Mutating a minibinder against an SH3b domain-containing protein

The target is an SH3b domain-containing protein from Pseudomonadota.

Target sequence: MGFVRNFASKSALGCAIWAAACGAGLAANAPGTASGLPVPRYVSLKSDHVNVRAGPTKDQDVTWIYTRSGLPVEITAEFENWRRVRDSEGAEGWVYHSLLSGRRTAVVTMKKKDDLAPIYDRADATSGVAAKLQAGVVATVKRCNEGWCRIAGNGFDGWIEQQRLWGVYADEKVN

Starting binder sequence: MSEDLEMEVEVKSKKEAKKKAKEILEKYGGEIVESEDPEDPYIIVYPKGQDDPVVFTRNPKGSEDEKEQ

A model of the two together, with the target as the first chain:
């Protein structure tokens, strides 16, 4: 959701109208030309075998295969039934739209090698620690508000600081 | 799809999805993945000899942006 107005207001002249589409890295969310849904946006993989292609057609080479069901990816472009996605490691390629779900997930990120991310009983770092998660853990995002997300997975459920996740935009509400 | 199988097929029910998936498996062989999401009970079939799967879904457009209906 949510970045369309912020950058556009700084460039509100006709450039905001065209510059929301033209600057590299503009965060403005415009409706996708194929789906009508915001671009960029986070989605997740429906299965553990998702071909990633060099371009947006079936005859483009498969360059790699995602093998983790539920992995979050960010849709950054659309063409017909194909979506260009970016993952948490920065790899990009084209995936067929029907293999993507709007169900929200996120990957726990690392600030320092081998550190663990605490998750808490409440959206409050002074509450009890429910678990500590390694970077790379994928979790369902149940809710995000005010810099905290409630996440859940196999054997854990708790609140984590949003900046420890890849799969949620800064200050995004996820309900 | 243009060649052989469409990559997405809209179905009216999970029962219809299973029936169509079974027909593909009988014809081509392969594997099946079923959704664990009760709100989106899609079925994905990976037929042998095909690069791409067939996704059977009740919600062909809304799946990738599940805003909770």
């Amino acid at each position: 959701m949510g970045f369309v107005r912020n950058f556009a207001s700084k460039s509100a002249l006709g450039c905001a109208i065209w510059a929301a589409a033209c600057g590299a890295g503009l965060a403005a969310n415009a409706p996708g030309t194929a789906s009508g849904l915001p671009v960029p946006r986070y989605v997740s993989l429906k299965s553990d075998h998702v071909n990633v292609r060099a371009g947006p057609t079936k005859d483009q080479d498969v360059t790699w295969i995602y093998t983790r069901s539920g992995l979050p990816v960010e849709i950054t472009a659309e063409f017909e039934n194909w979506r260009r996605v970016r993952d948490s490691e920065g790899a990009e390629g084209w995936v067929y739209h029907s293999l993507l779900s709007g169900r929200r997930t996120a990957v726990v990120t690392m600030k320092k090698k081998d550190d663990l991310a605490p998750i808490y009983d409440r959206a409050d770092a002074t509450s009890g620690v429910a678990a500590k998660l390694q970077a790379g853990v994928v979790a369902t995002v149940k809710r995000c508000n005010e810099g905290w997300c409630r996440i859940a997975g196999n054997g854990f459920d708790g609140w984590i600081e949003q900046q420890r996740l890849w799969g949620v935009y800064a200050d995004e509400k996820v309900n | 799809m243009s060649e052989d199988l469409e990559m997405e097929v809209e179905v009216k029910s999970k029962k219809e999805a299973k029936k169509k998936a079974k027909e593909i498996l009988e014809k081509y062989g392969g594997e099946i993945v079923e959704s664990e999401d009760p709100e989106d009970p899609y079925i994905i079939v990976y037929p042998k000899g095909q690069d791409d799967p067939v996704v059977f879904t009740r919600n062909p457009k809304g799946s990738e942006d599940e805003k909770e209906q």

All structures and effects described here come from comparing computed models of the complex, and none has been measured.

The first trial combines P41N and Y42W, and predicted affinity turns out higher. Binder position 41, in a loop, has no lasting contact with the target as either proline or asparagine. On the third strand, Tyr42 lies against the target's Lys46 and hydrogen-bonds to its backbone, while Trp42 keeps only the packing. The binder also shifts, gaining a salt bridge from its Asp40 to the target's Arg103 and losing one from its Glu64 to the target's Arg83. A broader ring may suit the lysine's hydrocarbon stem, but neither mutation can be credited alone. Both enter the parent sequence, the best design so far and the basis for further trials.

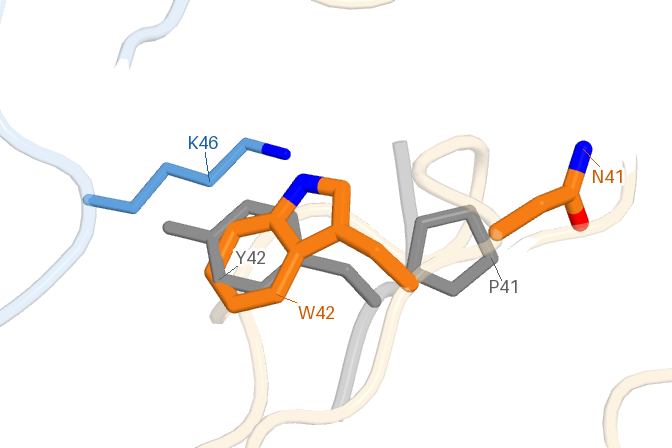
Y42W and P41N with the target's Lys46, showing old side chains in gray, new ones in orange and target residues in blue. These views use one predicted model apiece and draw its polar contacts as dashes; the description keeps to bonds found in a majority of the models.

M7L with W42V is predicted to be very unfavorable for binding. In the parent, the loop residue Met7 rests against the target's Lys58, Trp82 and Tyr96, and Trp42 covers the target's Lys46. The variant cannot be placed reliably on the target, so its contacts are unknown. Leucine lacks methionine's reach and valine is much smaller than tryptophan, so either could leave a gap. The parent stays.

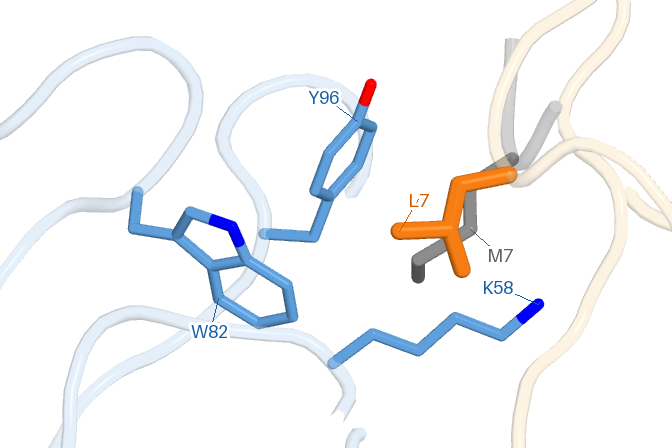
M7L with the target's Lys58, Trp82 and Tyr96.

It would seem that I44S and D65N together leave predicted affinity far lower. The binder's Ile44, on the third strand, makes nonpolar contact with the target's Lys46 and Leu99. Its loop residue Asp65 forms a salt bridge with that lysine and a backbone hydrogen bond with the target's Gly102. The variant has no dependable bound arrangement, perhaps because losing both hydrocarbon and negative charge leaves the lysine poorly matched. Neither mutation is kept.

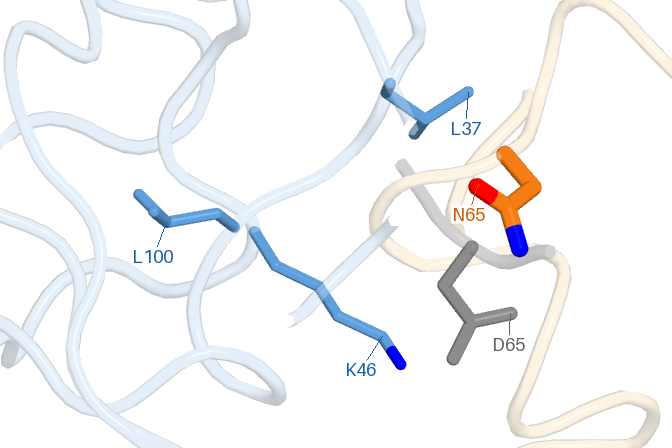
D65N with the target's Leu37, Lys46 and Leu100.

With E8K and I44V, the binder is expected to bind much less tightly. Glu8, on its first strand, hydrogen-bonds to the target's helical residues His97 and Ser98, and lysine cannot accept hydrogen bonds as a carboxylate does. Valine also shortens the side chain facing the target's Lys46 and Leu99. The modelled complex is too uncertain to show which matters more, and the pair is dropped.

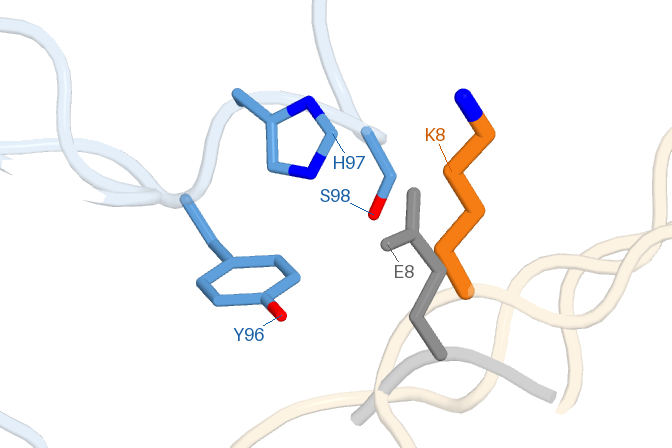
E8K with the target's Tyr96, His97 and Ser98.

D51T seems to enhance predicted affinity. This binder loop position hydrogen-bonds through its backbone to the target's Asn51, whether it holds aspartate or threonine, so the contacts do not explain the gain. A neutral, branched side chain might help shape the loop. Thr51 joins the parent sequence.

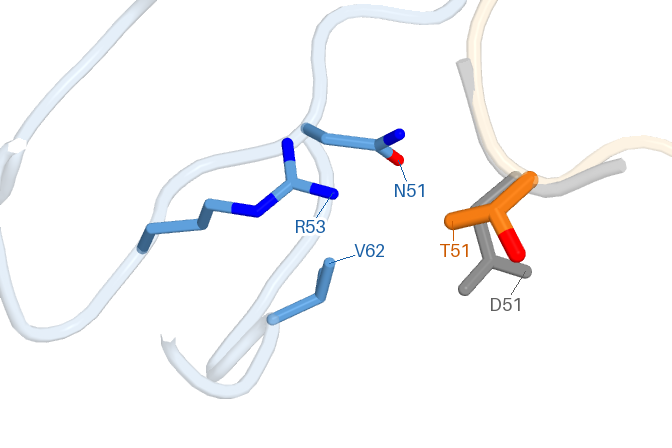
D51T with the target's Asn51, Arg53 and Val62.

With V55D and Q69E, the modelled association seems to deteriorate sharply. Val55, on the binder's fourth strand, sits against the target's Ser98 and Leu99. Asp55 instead hydrogen-bonds to the serine and forms a salt bridge with the target's Lys46. At the binder's end, Gln69 only grazes the target's Gly102 and Arg103, and Glu69 makes no persistent contact. The binder moves, its Ile44 leaves the target's Leu99, and its Asp65 loses the salt bridge to the target's Lys46. The new bridge thus merely replaces an old one, and the lost nonpolar contact may be the real cost. The parent is retained.

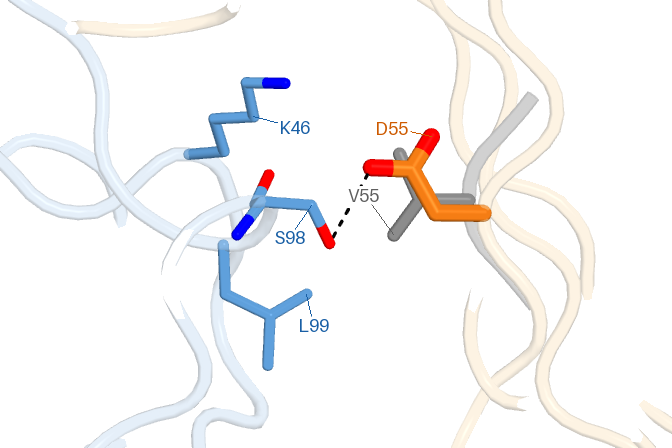
V55D with the target's Lys46, Ser98 and Leu99.

Predicted affinity following E66D turns out essentially unchanged. Glu66, in the binder's tail, forms salt bridges with the target's Arg41 and Arg83 but also lies near the like-charged Glu78. The shorter aspartate holds none of these contacts, and the binder's Asp65 loses its backbone bond to the target's Gly102. The binder's Glu64 takes over the bridge to Arg41, which suggests that neighboring acids can stand in for each other. Glu66 stays.

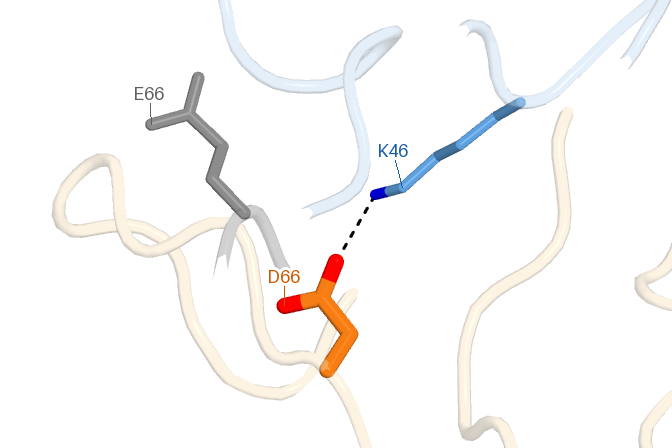
E66D with the target's Lys46, the old binder overlaid on the new pose.

E8K paired with D40Q is computed to be strongly unfavorable for binding. In this parent, Glu8 touches the target's Tyr96 and hydrogen-bonds to its His97, while the loop residue Asp40 pairs with the target's Arg103. Each mutation removes a carboxylate that has a partner, and no trustworthy complex emerges. E8K has now featured in two heavy losses, though never alone. Both mutations are discarded.

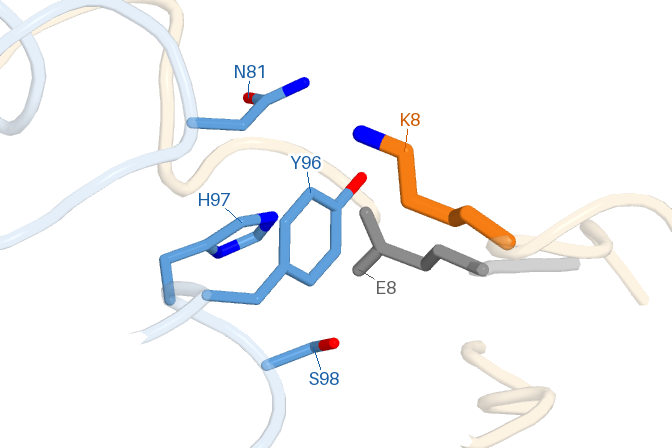
E8K with the target's Asn81, Tyr96, His97 and Ser98, the variant overlaid on the earlier design's pose.

V33T and T51Y would seem to leave predicted affinity much lower. Val33, on the binder's second strand, touches the target's Ser47, and Thr51 supplies the backbone bond to the target's Asn51. Threonine makes the first site more polar, and tyrosine could crowd the second. These remain guesses, since the variant's position on the target is unresolved. The parent is unchanged.

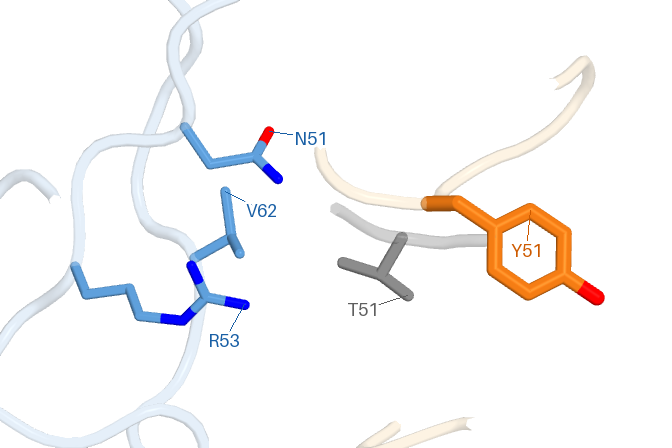
T51Y with the target's Asn51, Arg53 and Val62.

With D37Y and K67R, the binder is expected to bind more tightly. Its loop residue Asp37 forms a salt bridge with the target's Arg103. Tyr37 lies against that arginine instead, and the binder's Glu39 gains a bridge to it. In the tail, Lys67 and Arg67 both contact the target's Leu37. Arg103 may benefit from having a ring beside it while still paired with acids, although Arg67 could also contribute. Both mutations are carried forward.

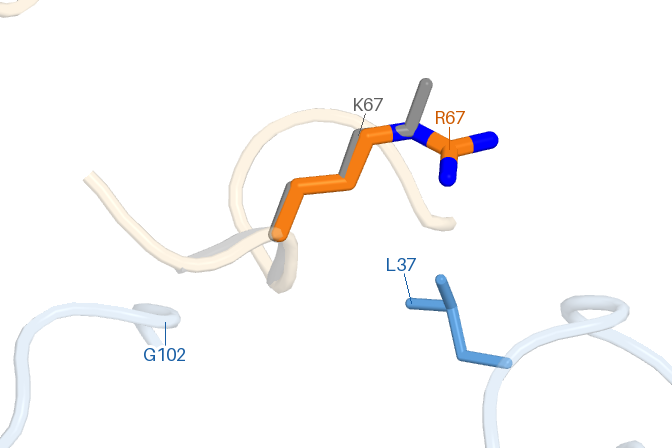
K67R with the target's Leu37 and Gly102.

M7R with R67Q seems to diminish predicted affinity greatly. Arginine brings a positive charge to where Met7 meets the target's Trp82, Tyr96 and already positive Lys58. Glutamine shortens the side chain resting on the target's Leu37. No credible bound structure results. As with leucine, replacing Met7 accompanies a large loss, but again a second mutation clouds the cause. Neither is adopted.

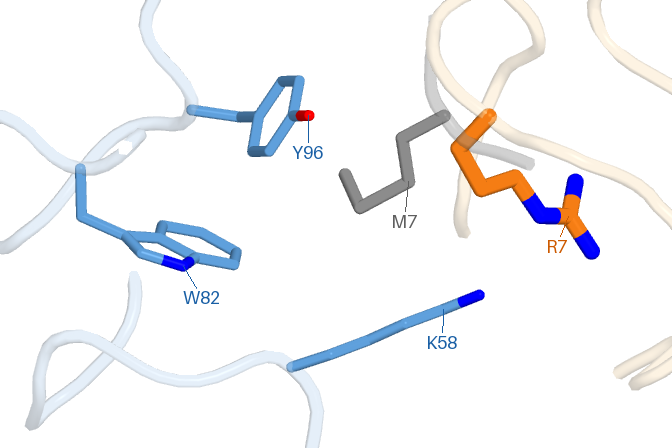
M7R with the target's Lys58, Trp82 and Tyr96, the variant overlaid on the earlier design's pose.

With S63Q, the modelled association seems to hold. The binder's loop residue Ser63 touches the target's Ser35, whereas Gln63 only brushes the target's His97. The binder's Val55 also picks up contact with the target's Leu99. The serine's contact appears dispensable, but the swap brings no clear gain and Ser63 remains.

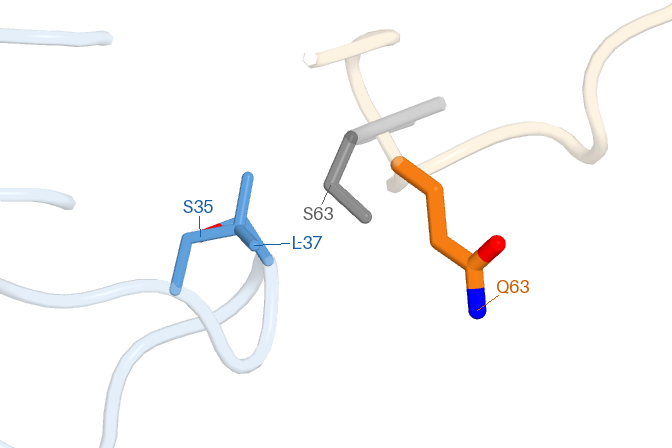
S63Q with the target's Ser35 and Leu37.

Predicted affinity following Y37R turns out lower. Like the tyrosine, the binder's Arg37 lies against the target's Arg103, but it puts positive charge next to positive charge. The binder's Glu39 and Asp40 both lose their salt bridges to Arg103, so repulsion probably disrupts the whole cluster. Tyr37 is kept.

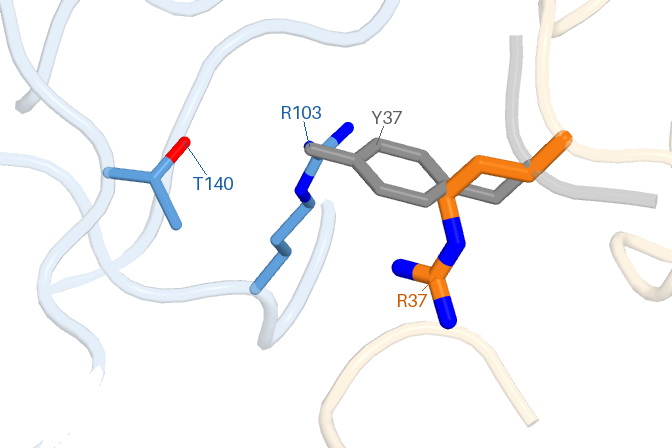
Y37R with the target's Arg103 and Thr140.

Y37H is predicted to be about neutral for binding. The binder's His37 preserves the packing against the target's Arg103. Together with the arginine result, this suggests that a largely uncharged ring suits the site and that tyrosine's hydroxyl is not essential. The parent sequence keeps tyrosine.

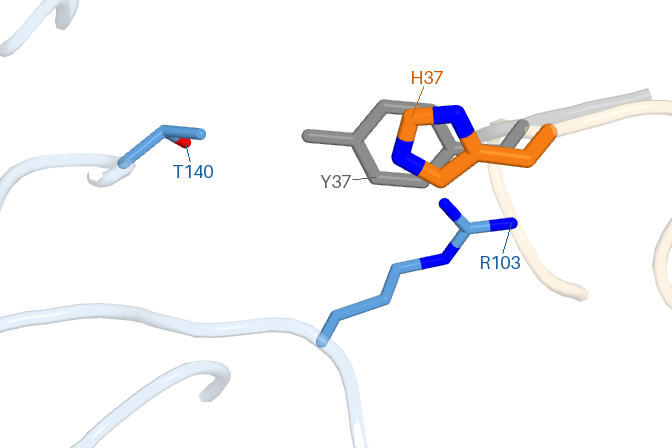
Y37H with the target's Arg103 and Thr140.

It would seem that E8R leaves predicted affinity far lower. The parent's Glu8 hydrogen-bonds to the target's His97 and touches its Ser98, and with arginine the binder finds no well-defined placement. This mutation stands alone, so the loss belongs to position 8. It agrees with both E8K trials and suggests that a long, positive side chain cannot replace the hydrogen-bond acceptor here. Glu8 stays.

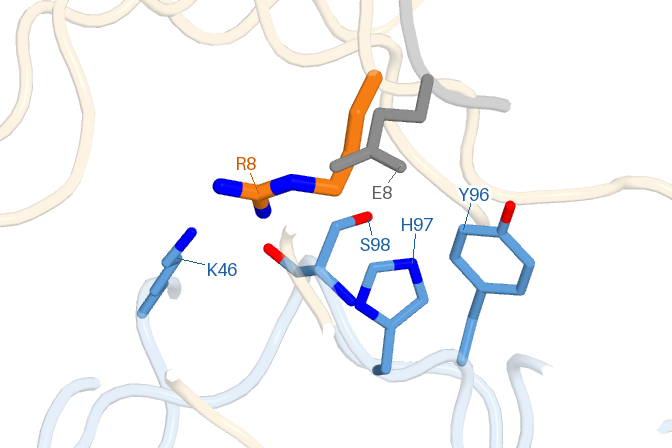
E8R with the target's Lys46, Tyr96, His97 and Ser98, the variant overlaid on the earlier design's pose.

With E66I and E68A, the binder is expected to bind about as tightly. Ile66 gives up the salt bridges to the target's Arg41 and Arg83 and settles against its Gly102. Ala68 loses the glutamate's bridge to the target's Arg104, and the binder's Arg67 leaves the target's Leu37. The old glutamates also sit near the target's Glu78 and Glu172, respectively, so relief from repulsion may offset the lost attraction. The pair is not taken up.

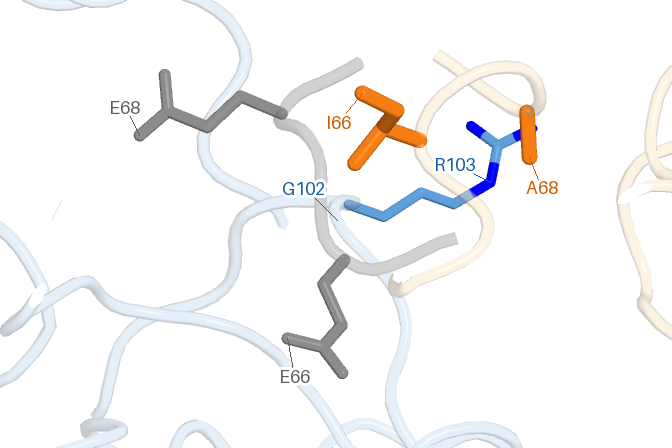
E66I and E68A with the target's Gly102 and Arg103, the old binder overlaid on the new pose.

The best design overall carries D37Y, P41N, Y42W, D51T and K67R. It is predicted to bind far better than the starting binder, with a confidently modelled interface.

Final binder sequence: MSEDLEMEVEVKSKKEAKKKAKEILEKYGGEIVESEYPEDNWIIVYPKGQTDPVVFTRNPKGSEDEREQ

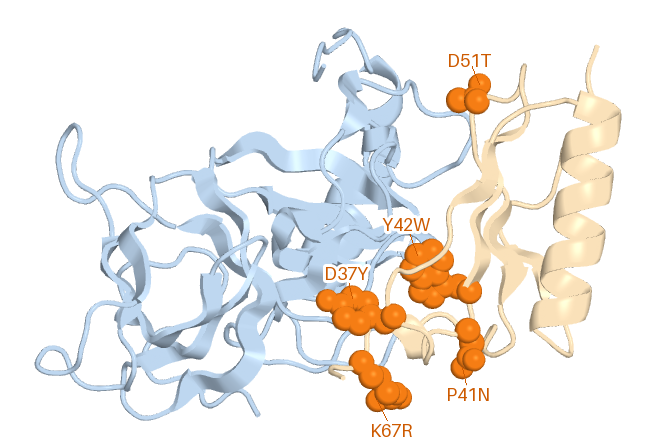
The whole final complex, with the target in pale blue, the binder in pale orange and side chains that differ from the start as orange spheres.

The predictions favor a binder with nonpolar side chains over the target's Lys46, Ser98 and Leu99, supplied here by Trp42, Ile44, Pro53 and Val55, with Asp65 pairing with the lysine. They also favor Met7 against the target's Lys58, Trp82 and Tyr96. Shrinking or charging the nonpolar side chains at binder positions 7, 42, 44 and 55 looks risky, though that evidence comes from paired mutations. The binder's Tyr46 and Asp52, which engage the target's Ser47 and His49 and its Asn51 and Arg53, respectively, remain untested.

The firmer preferences are glutamate at binder position 8, facing the target's His97, and threonine over aspartate at position 51. The target's Arg103 appears best served by tyrosine or histidine at binder position 37, with acids at 39 and 40. Positive charge at binder positions 8 and 37 is the clearest thing to avoid, while positions 63, 66 and 68 tolerate the changes tried with little predicted effect.